Q: The target is a Gcp-like domain-containing protein from the Patescibacteria group.

Target sequence: MKALAILAQDINRLTVGWVEDGGLVRETEFASGPESCLSSIDRFLKEQGRSIDEAEAVLVVNGPGAFTAIRASTTLANAIAFARSIPVHTAENPTRLPLRELVAAGAFRPGNGYAVPVYDRPPHITLPKRV

Starting minibinder: MSLWLFLVVRGMEEKAEQVDERPPEERVPFLETVKELLSSHFRYAREQAEEEGASPEEIEEIERDGRRLARKIERKIREYES

In silico complex, binder last:
Amino acid sequence: MKALAILAQDINRLTVGWVEDGGLVRETEFASGPESCLSSIDRFLKEQGRSIDEAEAVLVVNGPGAFTAIRASTTLANAIAFARSIPVHTAENPTRLPLRELVAAGAFRPGNGYAVPVYDRPPHITLPKRV
Amino acid sequence: MSLWLFLVVRGMEEKAEQVDERPPEERVPFLETVKELLSSHFRYAREQAEEEGASPEEIEEIERDGRRLARKIERKIREYES
């Protein structure tokens, strides 16, 4: 199975990877914000002579992470998968493992056909707001 | 037609239509994100479609769809902010 992998848990760090048969073939980290996610993915593919048409799935880390980074990356992953009519597989990555370790561990699981974001939130107990 | 251009408009439209499934406090931030992604990625996707030989008519049709989607998103934001 050939898959595009997307990991963006922080606003200015985007990791894009290509996975074949459960193995990470290539990854590149971009200093890209949410607004540049698509162009970074396209550059990644072009530099390898690949097309998004080759992808049979999209793998995305759905969180936890920064609001805008997770929302943008999961929204884009779902949009790509929808446009290609391919599945989205997700992984939660609370310990912030690098993409190669997530792939090696088989952490990406089939979802409901789309990724649901998980955002960085304070621990289960937060101080009440004053007034 | 370039997959990227189709992805930006149609994929983002699908996400915008799912906004009511989100918690109320997340709906406006979500729509703002979709609108921003539509805006920031559309120019790149159009350039890729042109490089792939998409006709001017195909590009114009999708540009109209993108403008319609942007207006739809703006209306939904106003509805939720009221």

A: Every structure and outcome here is predicted by computer, and none has been confirmed by experiment.

Q: The first round swaps the binder's Lys15, which rests against target Asn78, for serine. What does Lys15Ser do?

A: It ranks higher and becomes the working design. Ser15 only grazes target Thr75 and Asn78. A long, charged side chain may fit poorly here, though the contacts don't establish that.

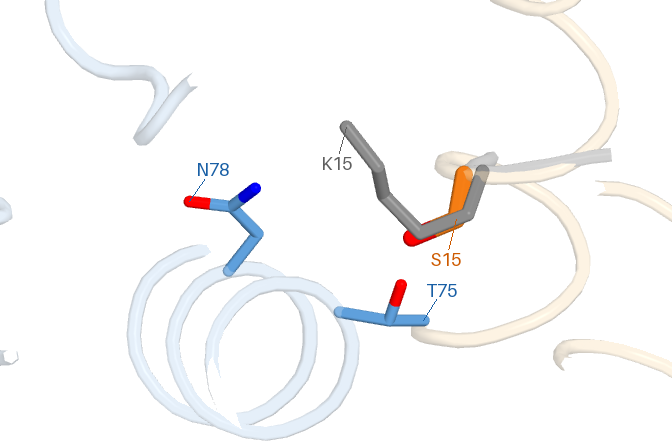
Lys15Ser near target Thr75 and Asn78, with the old side chain gray, the new one orange and target residues blue. Throughout, dashed lines are the polar contacts of just the one model drawn; the text follows the consensus of the predictions, so the two can differ.

Q: Next come Gly11Phe, Glu36Ile and Tyr44His. Gly11 skims target Ala79 and Phe82, Glu36 has no steady partner, and Tyr44 touches Ser39 and hydrogen-bonds to Asp42. How do they fare?

A: Predicted affinity falls, so all are dropped. Phe11 meets target Asn78, Ala79 and Phe82, Ile36 reaches Pro34 and Glu35, and His44 keeps the tyrosine's contacts. The binder shifts, however, and its Trp4 loses a hydrogen bond to target Asp42. No single swap can be blamed.

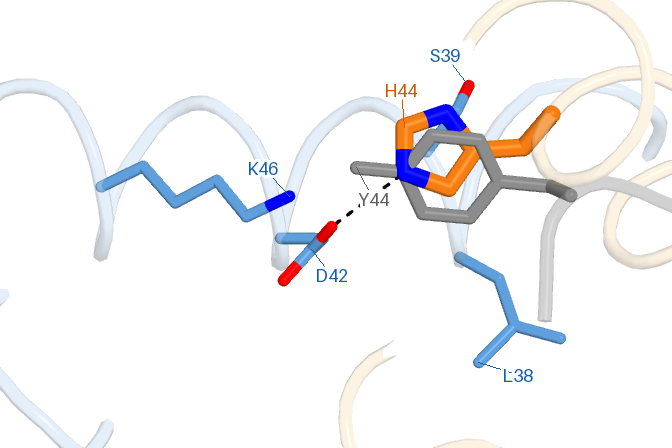
Tyr44His with target Leu38, Ser39, Asp42 and Lys46.

Q: What about Trp4Phe? The tryptophan lies against target Leu38, Ile52 and Ile80 and bonds to Asp42.

A: That is a poorer predicted binder and is set aside. Phe4 keeps those neighbors and adds target Ile41 and Leu45, but its ring has no NH to donate to Asp42, which may be the cost here.

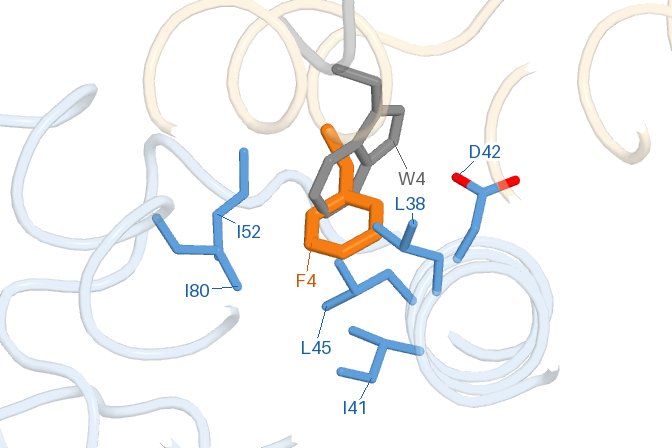
Trp4Phe among target Leu38, Ile41, Asp42, Leu45, Ile52 and Ile80.

Q: Suppose Trp4Phe comes with Phe30Thr and His41Leu. Phe30 brushes target Arg71 and Thr75, while His41 bonds to the backbone of Pro34, Glu35 and Leu38.

A: The trio is computed to be favorable and enters the working design. Phe4 sits as it did alone, Thr30 has no stable contact, and Leu41 gives target Leu38 a nonpolar partner. The binder's Val8 gains target Leu38 and Leu76, and its Ser2 bonds to Asp42, perhaps replacing the tryptophan's bond. One or both companion swaps apparently offset Trp4Phe.

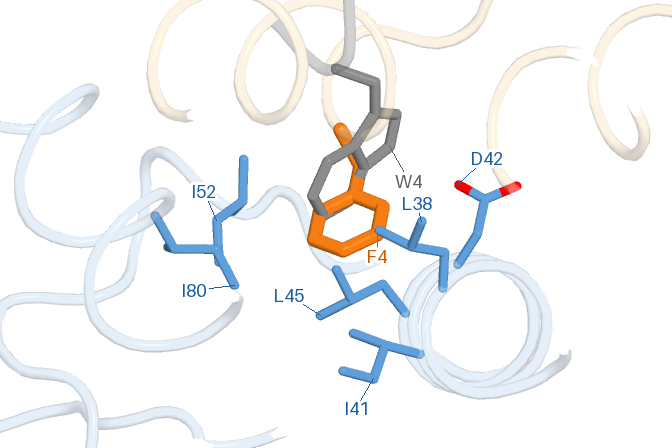
Trp4Phe beside target Leu38, Ile41, Asp42, Leu45, Ile52 and Ile80.

Q: And Gly11Phe alone, where the glycine just reaches target Ala79, Phe82 and Ala83?

A: Predicted affinity falls sharply, and the glycine stays. The ring settles on target Asn78, Ala79 and Phe82, but the binder moves. Its Phe4 leaves target Leu38 and Ile41 for Ala83 and Arg84, its Ser2 loses Asp42, and its Arg22 approaches the like-charged target Arg71. The added bulk seems to force a pose that this sequence supports poorly.

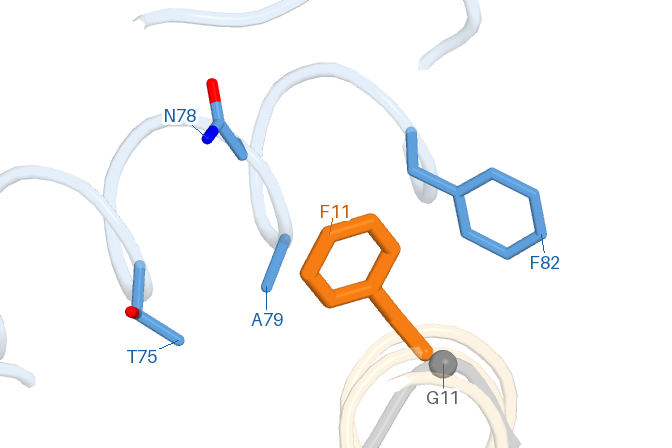
Gly11Phe near target Thr75, Asn78, Ala79 and Phe82, with the old binder laid onto the new pose.

Q: Glu14 leans on target Phe82. Does reversing its charge with Glu14Lys matter?

A: The ranking is about the same, so it isn't adopted. Lys14 also leans on Phe82, suggesting that this contact depends little on charge.

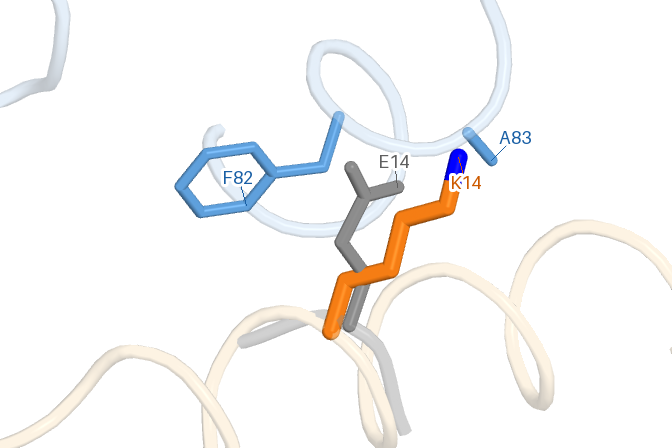
Glu14Lys beside target Phe82 and Ala83.

Q: Now take Leu7Arg, Gly11Phe, Ser15Gln and Glu36Ile. Leu7 touches target Ala83 and Arg84, Gly11 grazes the Ala79 area, Ser15 now touches Phe82, and Glu36 is unpaired.

A: This is a better predicted binder, and all four join the working design. Arg7 bonds to the backbone of target Ala83, Phe11 covers Asn78, Ala79, Phe82 and Tyr114, Ile36 lies on Pro34 and Glu35, and Gln15 has no lasting contact. The pose shifts, again carrying the binder's Phe4 toward target Ala83 and Arg84. The added bond and packing may make such a move worthwhile, but the credit belongs to the group.

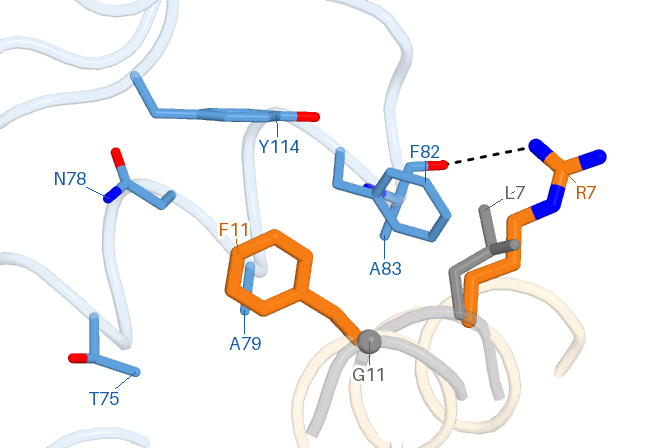
Leu7Arg and Gly11Phe with target Asn78, Ala79, Phe82, Ala83 and Tyr114, the old binder laid onto the new pose.

Q: What of Met12Tyr, Glu13Gln and Glu17Asp? Only Met12 has regular partners, target Thr75 and Leu76.

A: Predicted affinity holds level, and none is kept. Tyr12 retains Thr75 and trades Leu76 for Ala79, probably an even exchange. The other two remain off the interface.

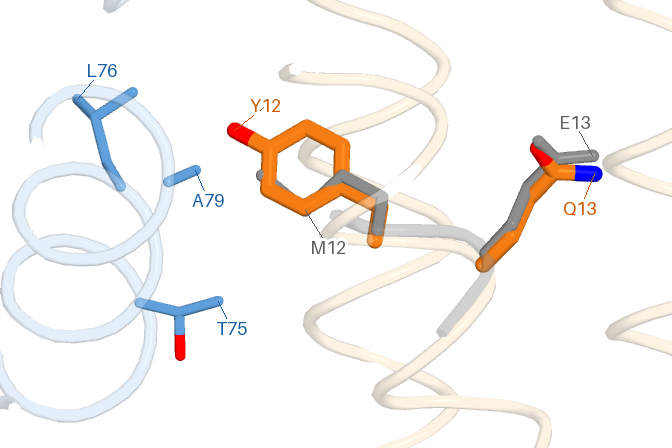
Met12Tyr and Glu13Gln, with target Thr75, Leu76 and Ala79.

Q: Another round pairs Met12Tyr with Glu14Gln and Arg71Glu. Glu14 now hardly reaches target Phe82, and the binder's own Arg71 has no steady target contact.

A: It ranks about equally, leaving the working design as it is. Tyr12 makes the same trade, Gln14 skims Phe82, and the binder's Glu71 finds no partner. Those charges likely lie too far out to matter.

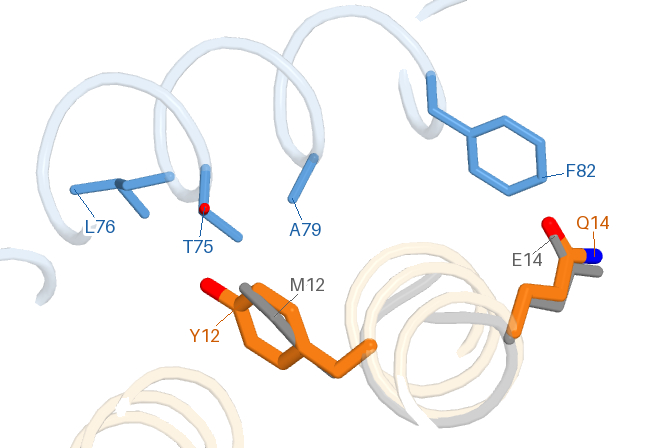
Met12Tyr and Glu14Gln, with target Thr75, Leu76, Ala79 and Phe82.

Q: On the second helix, Ser40 and Arg43 bond to the backbone of target Glu35, and Leu41 touches Leu38. What follows from Ser40Gln, Leu41Val and Arg43Lys?

A: The set is computed to be neutral and is not retained. Gln40 bonds to the target backbone at Pro34, Glu35, Cys37 and Leu38, and Val41 still meets Leu38. Lys43 loses the arginine's bond, and the binder's Ile36 slips off target Pro34, so gains and losses may cancel.

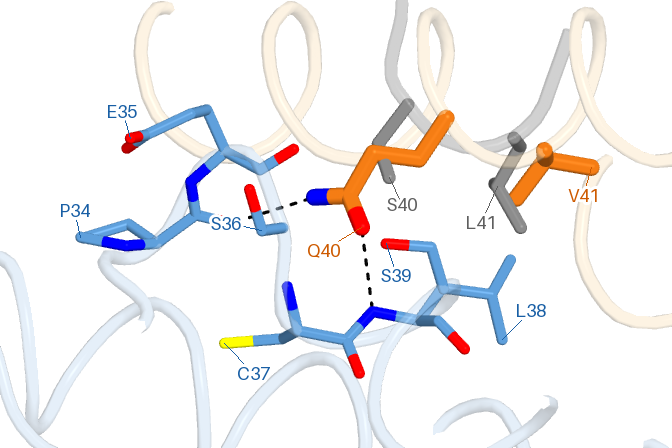
Ser40Gln and Leu41Val along target Pro34 to Ser39.

Q: How about Arg7Met, Thr33Ile and Arg43Gly? The arginines bond to the backbone of target Ala83 and Glu35, respectively, and Thr33 sits on target Arg71 and Ala72.

A: That design ranks far worse and is discarded. Met7 touches target Phe82 and Ala83, Ile33 adds Thr68, and Gly43 makes no contact. Target Arg71 gains a salt bridge to the binder's Glu26, but loses binder Pro29 and nears binder Arg22. Losing both backbone bonds is a plausible cause, and glycine may also loosen the helix.

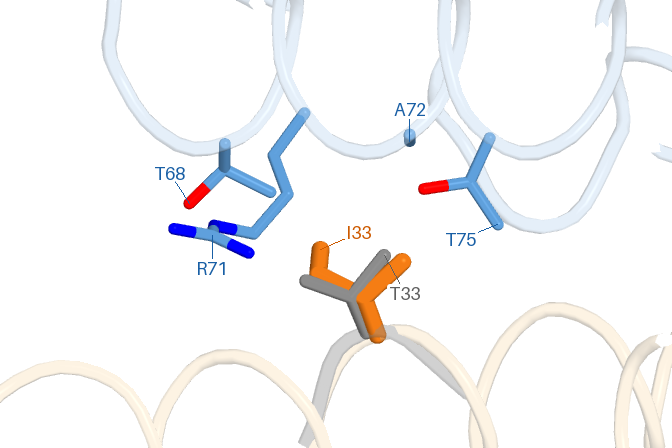
Thr33Ile with target Thr68, Arg71, Ala72 and Thr75.

Q: Consider Thr33Tyr, Leu41Asp, Tyr44Arg and Gln48Tyr. Thr33 contacts target Arg71 and Ala72, Leu41 and Tyr44 flank Leu38, Tyr44 bonds to Asp42, and Gln48 brushes Asp42 and Lys46.

A: They are computed to be strongly unfavorable and go no further. No reliable bound arrangement emerges, so the new contacts are unknown. A charge against nonpolar target Leu38 or crowding at binder position 33 could be responsible.

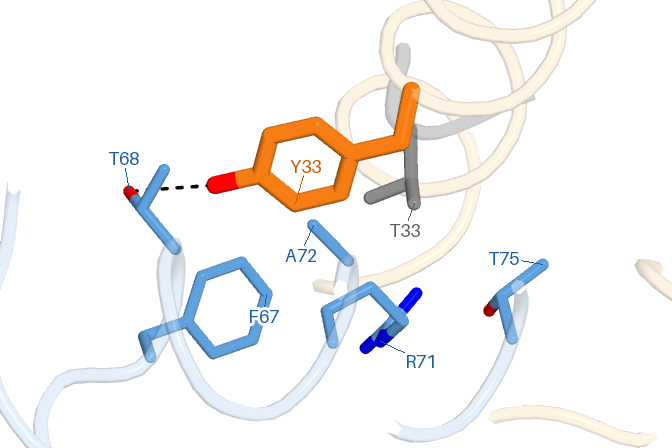
Thr33Tyr with target Phe67, Thr68, Arg71, Ala72 and Thr75.

Q: What does Met12Tyr do by itself, replacing the methionine on target Thr75 and Leu76?

A: The ranking is essentially unchanged, and Met12 remains. Tyr12 again meets Thr75 and Ala79, so this stretch of target helix seems to accept either large side chain.

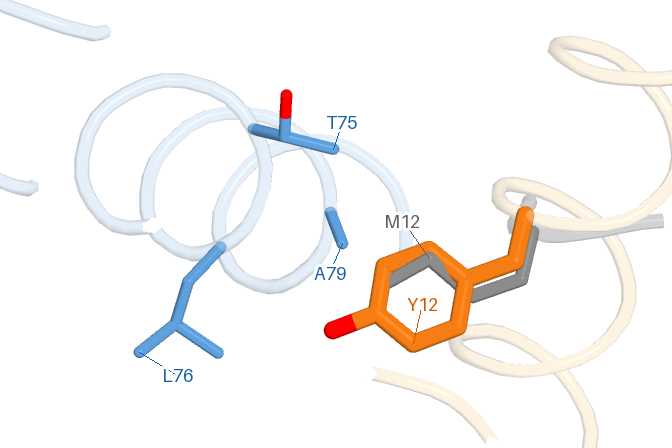
Met12Tyr against target Thr75, Leu76 and Ala79.

Q: Phe4 now nestles among target Ile52, Ile80, Ala83 and Arg84. What happens with Phe4Thr?

A: It ranks lower, so Phe4 stays. Thr4 bonds to target Asp53 but gives up the ring's packing. A polar link apparently cannot make up for uncovering this largely nonpolar patch.

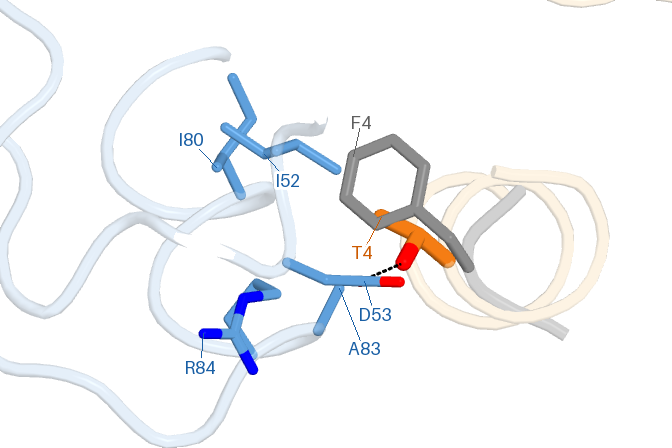
Phe4Thr with target Ile52, Asp53, Ile80, Ala83 and Arg84.

Q: And Phe4Val at that patch, with Leu5Ile and Ile36Val? Leu5 grazes target Leu38, and Ile36 rests on Pro34 and Glu35.

A: The result is a much poorer predicted binder and is abandoned. Val4 scarcely reaches target Ile52, Asp53, Ala83 and Arg84, Ile5 loses Leu38, and Val36 keeps both partners. Shrinking position 4 is the likeliest cause, although the other swaps may contribute.

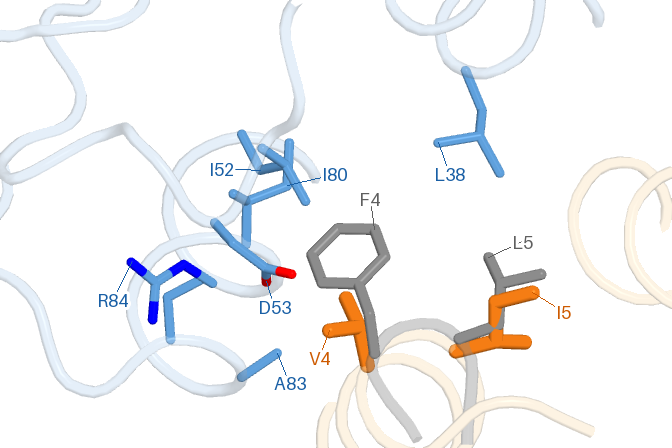
Phe4Val and Leu5Ile with target Leu38, Ile52, Ile80, Ala83 and Arg84.

Q: Gln48 lightly touches target Asp42 and Lys46. What is the effect of Gln48Ala?

A: Predicted affinity barely moves, and the swap is passed over. Ala48 loses both contacts, which suggests they contribute little.

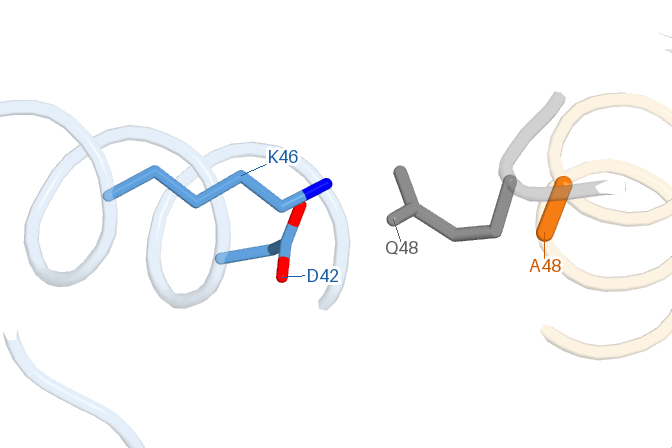
Gln48Ala near target Asp42 and Lys46.

Q: Then come Met12Tyr, Thr30Lys, Ile36Met and Arg43Ala. Met12 touches target Thr75 and Leu76, Thr30 is unpaired, Ile36 lies on Pro34 and Glu35, and Arg43 bonds to the Glu35 backbone.

A: This combination ranks worse and is left behind. Tyr12 makes its usual trade, Lys30 bonds to target Thr75, and Met36 keeps the isoleucine's contacts. Ala43 forfeits the backbone bond, and the binder's Pro29 leaves target Arg71. Since Met12Tyr alone is neutral, the other swaps are the likelier source.

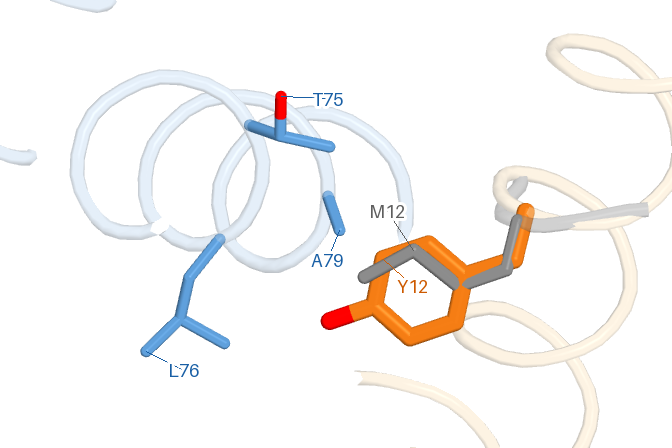
Met12Tyr beside target Thr75, Leu76 and Ala79.

Q: What about Phe4Ile, where the ring touches target Ile52, Ile80, Ala83 and Arg84?

A: Predicted affinity falls, so the working design keeps phenylalanine. Ile4 holds Ile52 and Arg84 but misses Ile80 and Ala83. Being nonpolar seems insufficient without the ring's reach.

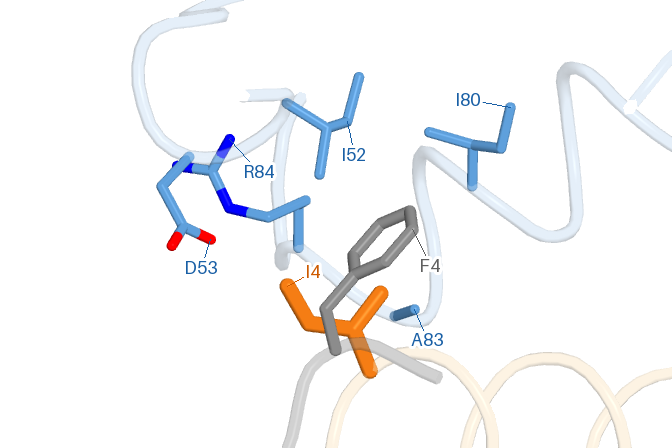
Phe4Ile with target Ile52, Asp53, Ile80, Ala83 and Arg84.

Q: Which design is best overall?

A: The working design from round seven, which ranks far higher than the start and has a confidently predicted interface. It carries Trp4Phe, Leu7Arg, Gly11Phe, Lys15Gln (by way of serine), Phe30Thr, Glu36Ile and His41Leu.

Final sequence: MSLFLFRVVRFMEEQAEQVDERPPEERVPTLETVKILLSSLFRYAREQAEEEGASPEEIEEIERDGRRLARKIERKIREYES

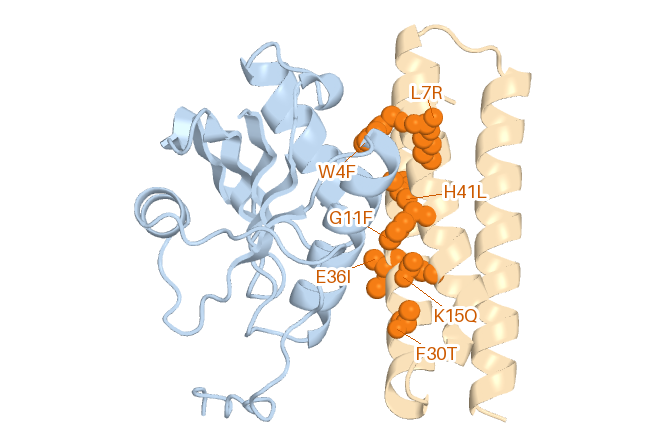
The final complex, with the target pale blue, the binder pale orange and side chains that differ from the start as orange spheres.

Q: What does this target want from a binder?

A: On the first helix, the predictions favor an aromatic ring at position 4, covering target Ile52, Ile80, Ala83 and Arg84. They also favor Arg7, bonded to the target's Ala83 backbone, with Phe11 over target Asn78, Ala79, Phe82 and Tyr114, although that ring helps only as part of a group of swaps. Binder Val8 meets target Ala79, and position 12 accepts methionine or tyrosine against target Thr75.

On the second helix, the favored design places Pro29, Thr33 and Leu37 along target Arg71, Ala72 and Thr75. It sets nonpolar side chains at 36 and 41 against target Pro34 and Leu38. Its Ser40 and Arg43 donate hydrogen bonds to the target's Glu35 backbone, and its Tyr44 to target Asp42. Binder positions 13, 14, 17, 48 and 71 appear tolerant.

The predictions argue against smaller side chains at position 4 and against adding Phe11 alone. With less certainty, since these swaps come in groups, they also disfavor removing both Arg7 and Arg43, enlarging position 33, or placing a charge against target Leu38.